Side chains at the interface of a minibinder and a bacterial target

A single tyrosine, the only aromatic residue at the heart of the site, sat on a helix amid proline-containing loops and a short strand. The target was a bacterial S-adenosylhomocysteine hydrolase, possibly just one domain of it, and the binder was a 63-residue minibinder. Every structure and binding outcome here was computed, and none was measured.

Target sequence: MKNSKTLTTRVTERIARKRAKVLIREDFTDLGGYDQVGRILQALVRDGKLIKIGYGLYAKTRISTLNGSTVPAAPLPTLAKEALKRLGVSITPTRAEIDYQQGRSTQVPTGRLIGIQKRFNRKISFKEATINYELNTRQVPY

Starting binder: MKLKVYLKEKGKEELIEEGDDLMEAAEYLTGEEINPIIVEYGDYELELKREGDFANVIIRKRQ

Co-folded model of the target and the binder:
Amino acid sequence: MKNSKTLTTRVTERIARKRAKVLIREDFTDLGGYDQVGRILQALVRDGKLIKIGYGLYAKTRISTLNGSTVPAAPLPTLAKEALKRLGVSITPTRAEIDYQQGRSTQVPTGRLIGIQKRFNRKISFKEATINYELNTRQVPY
Amino acid sequence: MKLKVYLKEKGKEELIEEGDDLMEAAEYLTGEEINPIIVEYGDYELELKREGDFANVIIRKRQ
């Protein structure tokens, strides 16, 4: 079936062209109305084409070769850091990350705690995993 | 030599990352408390399991 491009098609093509794994609402403001685009993004989440990781925050998926399930295209901490950068939030190392990198600890941080330079409270999560923040106003940003 | 990071489940495995940083490998433990991450590095196999915000690492020599 041939048709003129729908808003859904334009949104989907925009997502496919972007190299970024995280998508924010500002990526689509030129394509359609806020509520209409929002409904399309939610439909893509329902179809397993995207995941939602926070308010106005979405991420690309991949299919696991282990079991065929839809999983995030990258680990949640990686996606969260990309989202924070897109939102203008400076990321710093956590104390645990500094200790590990400098050999003072053998415990390997998982990245679920992300250092930030200024207060930021938007929840970033997927399934059972939630990102927590460490406020480090004295640390040099990444 | 790079770290090769695998998810393993019921005799199947998927290479999910190659890199130089064990912290990057540990990020894959997000939400995966019962599915350990296996990292191959030269003659060693590292099994990573999440406890809280950290990965516990069990090191085994492959040969």

That tyrosine was the target's Y100, and the binder's helix met it with M23. From the same helix, E27 reached the target's T78 and K81. Binder residues D53 and A55 made backbone hydrogen bonds with the target's T110 and V108, while E14, on a binder strand, paired with the target's R62. Each step made substitutions in the current lead, initially this starting binder, and was compared with it.

Step 1. Taken together, Y28→W and L29→Q appeared to strongly disfavor binding in the prediction. Both sat on the binder's helix. The larger ring kept the target's P75 and added A74, but glutamine gave up leucine's packing against the target's T110, making a backbone hydrogen bond to R112 instead. The binder's E27 also lost its bond to the target's T78 backbone. Either substitution could have been responsible, and neither was kept.

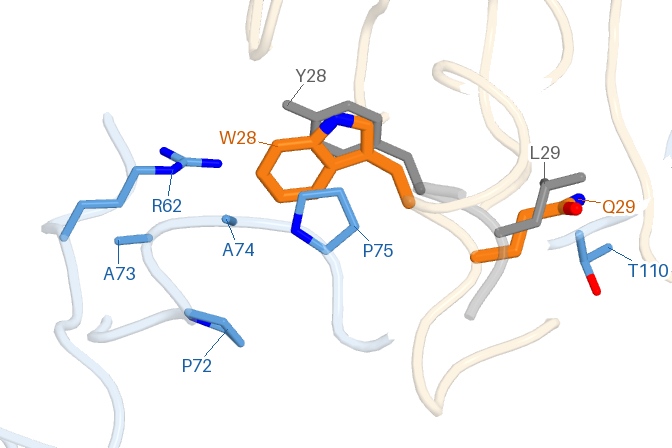
Y28→W and L29→Q near the target's A74, P75 and T110, with old side chains gray, new ones orange and target residues blue. Dashes in these pictures mark polar contacts in a single prediction; a bond that most other predictions lack is treated as absent in the text.

Step 2. Once L22→Y was made, the predicted interaction with the target was severely undermined. This helical leucine had rested against the target's V108, a compact hydrophobic pairing. With tyrosine, the binder could not be placed reliably at all. Since nothing else was changed, the likely reading was that a long, rigid ring with a polar tip fitted this spot poorly. Leucine stayed.

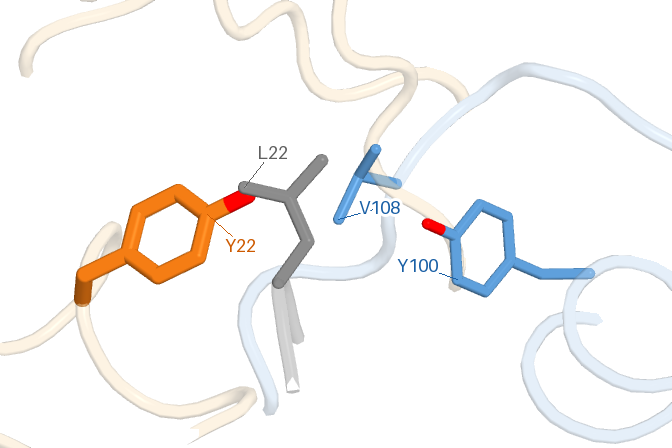
L22→Y, overlaid on the earlier pose, beside the target's Y100 and V108.

Step 3. For E14→W, F54→M and A55→S, the predicted effect on binding was highly unfavorable. Tryptophan kept contact with the target's L66 but lost T65 and the salt bridge to R62, which the binder's E32 took up. On the strand facing the target's V108, methionine preserved phenylalanine's contacts, and serine added a hydrogen bond to the V108 backbone. That made position 14 the natural suspect, without proving it. The set was dropped.

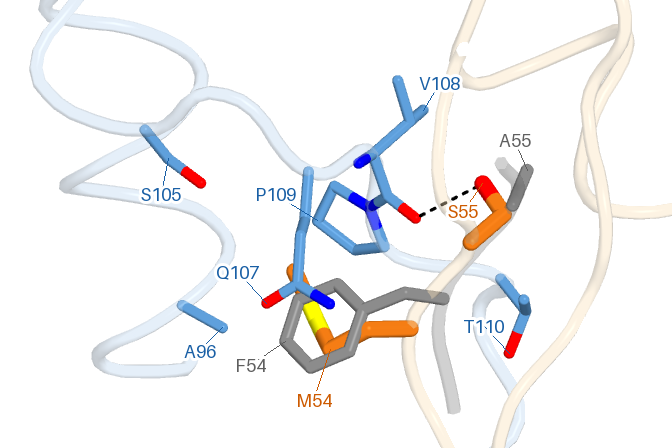
F54→M and A55→S with the target's A96, Q107, V108, P109 and T110.

Step 4. With E32→P, the binder's modelled hold on the target tightened. The glutamate, in a loop following the helix, had had no lasting partner, whereas proline lay against the target's K127. The binder's T30 gained a hydrogen bond to the target's T110, while A26 eased away from that residue. Proline restricts the backbone, so it may have steadied the loop as well as supplying a contact. This became the current lead.

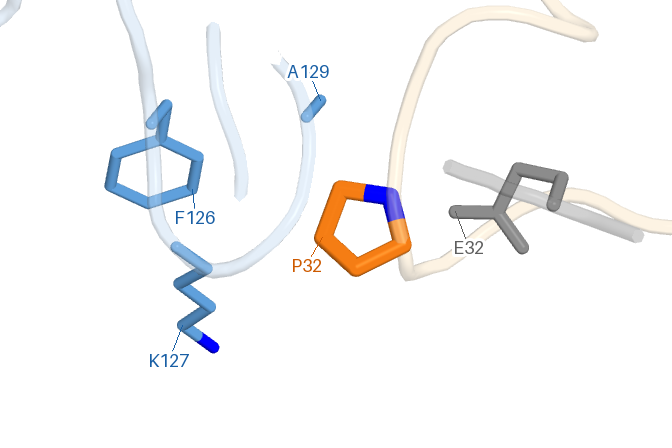
E32→P, with the old binder overlaid on the new pose, near the target's F126, K127 and A129.

Step 5. The binder carrying E14→F, P32→I and R50→Y was predicted to bind far less well than the current lead. E14 had made its salt bridge with the target's R62 and hydrogen bonds to both the side chain and backbone of T65. Phenylalanine could do neither and touched only L66. Isoleucine lost the loop's contact with the target's K127. Tyrosine, on a strand, removed a positive charge near the target's R112 and met T110, but any benefit was outweighed. None was retained.

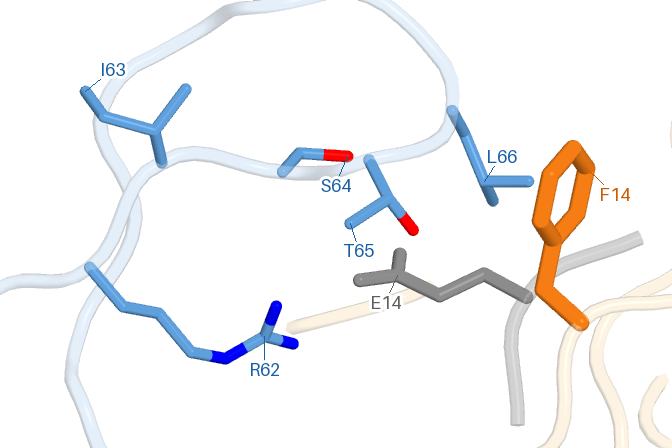
E14→F beside the target's R62, S64, T65 and L66.

Step 6. Predicted binding strength for the E14→Y, M23→D and A26→S variant seemed far lower than for the current lead. No trustworthy pose emerged, so only the old contacts offered clues. Tyrosine removed the charge facing the target's R62. Aspartate put a short acid where methionine had spanned the target's E97, Y100, Q101 and P109, possibly inviting repulsion from E97. Serine added polarity near the target's V108. The current lead stood.

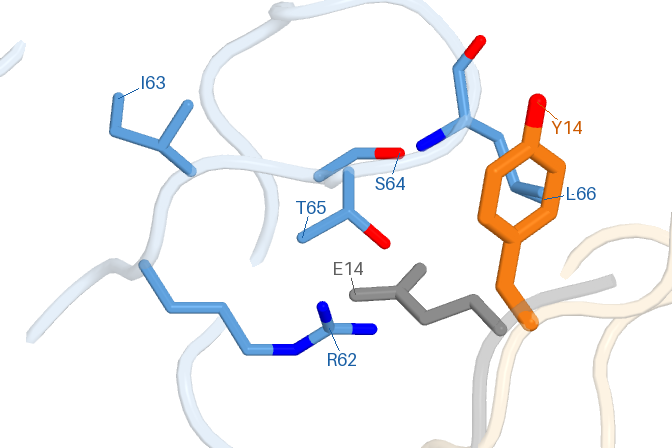
E14→Y, overlaid on the earlier pose, near the target's R62, T65 and L66.

Step 7. Taken on its own, I59→K appeared neutral for predicted binding. Neither side chain at this strand position made a persistent contact with the target, which probably explained why trading a hydrophobic group for a charged one mattered so little. Isoleucine remained.

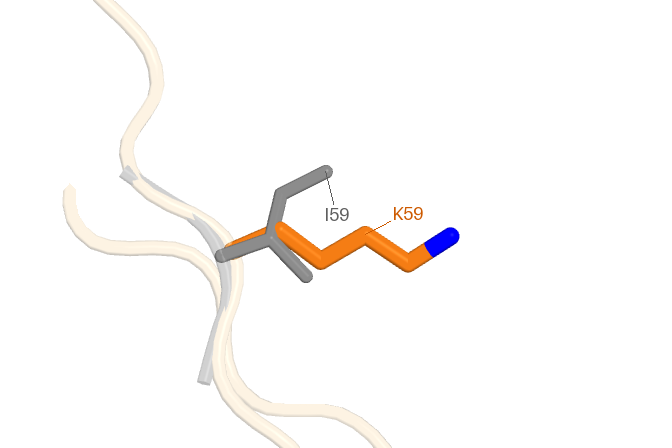
I59→K, with no target residue close enough to be drawn.

Step 8. Once M23→Y, A26→N and P32→D were made, the modelled interaction was badly weakened, and the binder's placement became uncertain. Flexible methionine had fitted against the target's Y100 and P109, and small alanine had just brushed V108, P109 and T110. Bulkier replacements may have crowded this face of the helix, while aspartate removed the loop proline that had helped earlier. All were discarded.

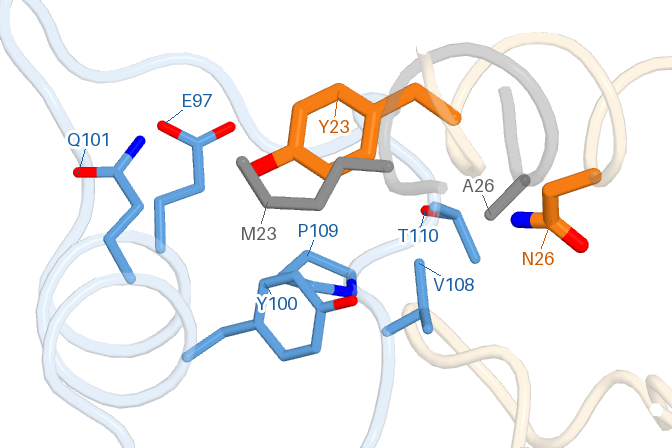
M23→Y and A26→N with the target's E97, Y100, Q101, V108, P109 and T110.

Step 9. For I16→V and G19→T, the computed effect on binding was favorable. Valine, like isoleucine, only grazed the target's R62, and position 19 stayed clear of the target, so the contacts did not explain the gain. Both lay on the strand bearing E14, and threonine generally suits a strand better than glycine does, so a steadier binder was one possibility. Both were carried forward.

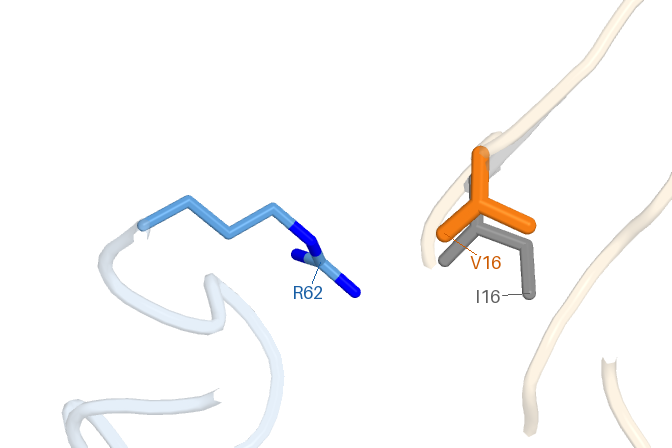
I16→V beside the target's R62.

Step 10. With E14→H and L29→T, the predicted grip on the target loosened. Histidine still touched the target's T65 but lost the hydrogen bonds there and the salt bridge with R62. The shorter threonine scarcely reached the target's T110. The binder's E33 picked up R62 and S64, yet this new pairing apparently did not make up for the losses. Neither substitution was kept.

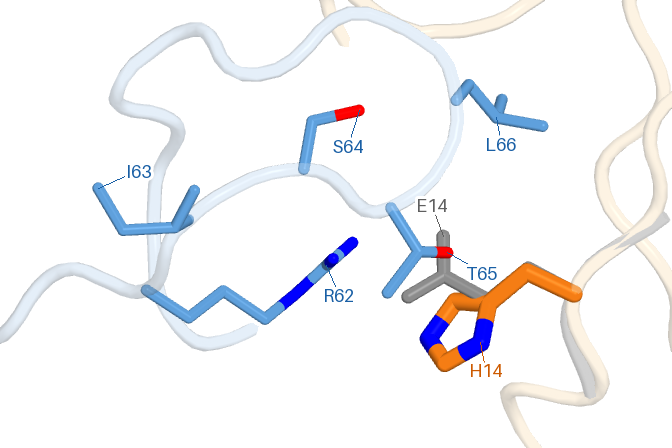
E14→H with the target's R62, S64, T65 and L66.

Step 11. Carrying L29→I and A55→Y, the binder fell far short of the current lead in predicted binding. Isoleucine exchanged leucine's contact with the target's T110 for a backbone hydrogen bond to R112, as glutamine had. Tyrosine kept the backbone bond to the target's V108 and leaned on T110 itself. Farther off, the binder's E14 lost its hydrogen bonds to the target's T65, hinting at a shift in how the binder sat. The pair was set aside.

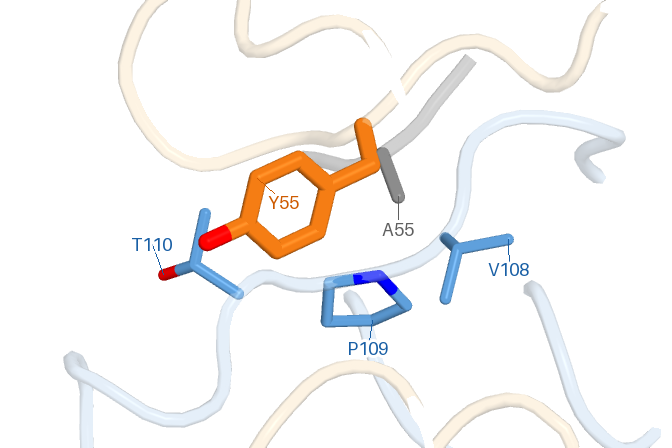
A55→Y beside the target's V108, P109 and T110.

Step 12. For the L7→I, M23→H and N56→L variant, computed binding strength seemed lower than for the current lead. On the strands, isoleucine met the target's L66 more fully, and position 56 had no regular partner before or after. Histidine gained a hydrogen bond to the target's P109 backbone but lost methionine's contacts with Y100 and Q101. That lost packing was a plausible cause, though it was not isolated. The current lead was unchanged.

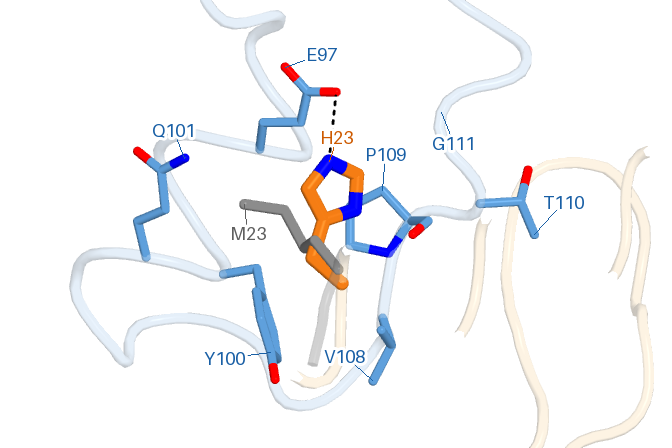
M23→H with the target's E97, Y100, Q101 and P109.

Step 13. As a group, L22→Y, E27→S and D53→S appeared to disfavor predicted binding heavily. Tyrosine, already costly alone, only skimmed the target's Y100 and V108. Serine at 27 still met the target's P75 and P77 but, short and uncharged, lost the hydrogen bonds to T78 and the salt bridge with K81. Serine at loop position 53 preserved the backbone bonds to the target's T110. With tyrosine present, the cost of losing E27 could not be separated out. None was adopted.

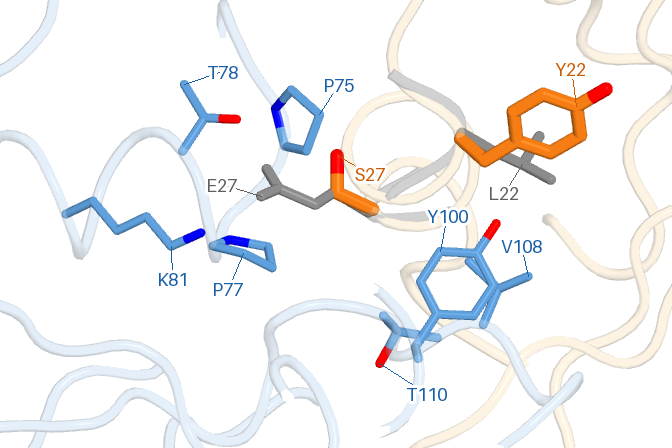
E27→S and L22→Y with the target's P75, P77, T78, K81, Y100 and V108.

Step 14. Once G31→P, E40→R and D43→E were made, the predicted interaction was strengthened. None of these positions, 31 and 43 in loops and 40 on a strand, held a steady contact before or after. Elsewhere, the binder's E9 settled against the target's N67, and A26 against V108. A proline next to P32 may have stiffened the loop further, but the contacts could not assign credit. All three entered the current lead.

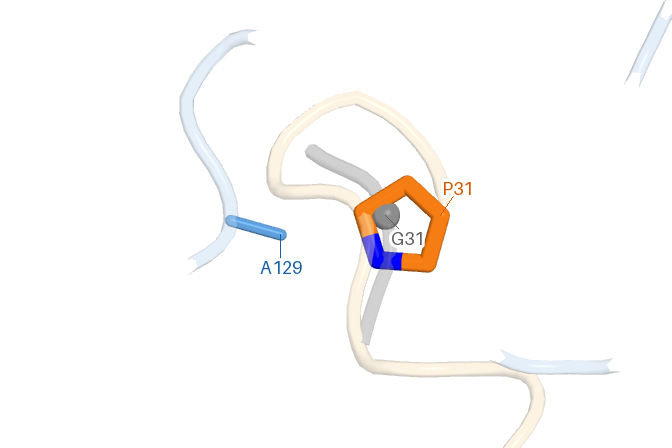
G31→P near the target's A129.

Step 15. The modelled effect of E14→R and T30→D on binding was sharply unfavorable. Arginine placed a positive charge near the target's R62 and lost glutamate's contacts along S64, T65 and L66. Aspartate, on the helix, kept the target's P77 and formed a salt bridge with R112. The binder's E9 and K12 also let go of the target's N67 and L66, respectively. The charge reversal probably outweighed the new bridge, and both substitutions were dropped.

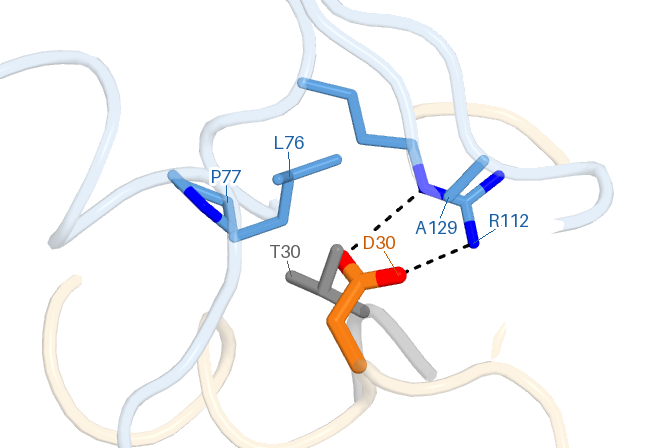
T30→D, with the old binder overlaid on the new pose, near the target's P77 and R112.

Step 16. With E9→M and F54→Q, the predicted hold on the target was essentially unchanged. Methionine, on the first strand, kept the target's L66 but lost N67. Glutamine gave up the target's A96, stayed against Q107 and P109, and added a hydrogen bond to Q107. Either both positions were tolerant or their effects cancelled. Neither substitution was carried forward.

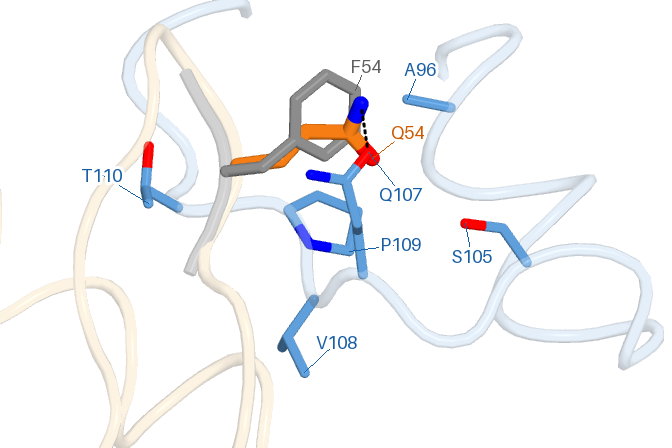
F54→Q with the target's A96, Q107 and P109.

The best design overall came from step 14 and carried I16→V, G19→T, G31→P, E32→P, E40→R and D43→E. It was predicted to bind far better than the starting binder, with a confidently modelled interface.

Final binder: MKLKVYLKEKGKEELVEETDDLMEAAEYLTPPEINPIIVRYGEYELELKREGDFANVIIRKRQ

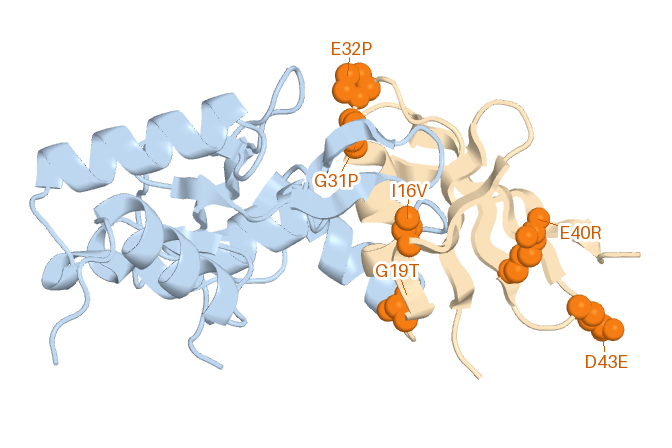
The final complex, with the target pale blue, the binder pale orange and side chains that differ from the start as orange spheres.

The predictions favored keeping the original core contacts. On the binder's helix, that meant leucine at 22 against the target's V108, flexible methionine at 23 across Y100 and P109, small alanine at 26, and leucine at 29 against T110. Glutamate at 14 suited the target's R62 and T65, and glutamate at 27 suited T78 and K81. Binder positions 53 and 55 held the target's T110 and V108 through the backbone, while 54 appeared to accept glutamine as well as phenylalanine.

The predicted gains came from around that core, most clearly from proline at 32. The clearest thing to avoid was tyrosine at 22. Every replacement at 14, 23, 26 or 29 also accompanied weaker predicted binding, although always alongside other substitutions. Above all, the predictions favored a close-fitting, largely nonpolar helix face flanked by acidic side chains, and a new hydrogen bond or salt bridge seldom appeared to repay disturbing it.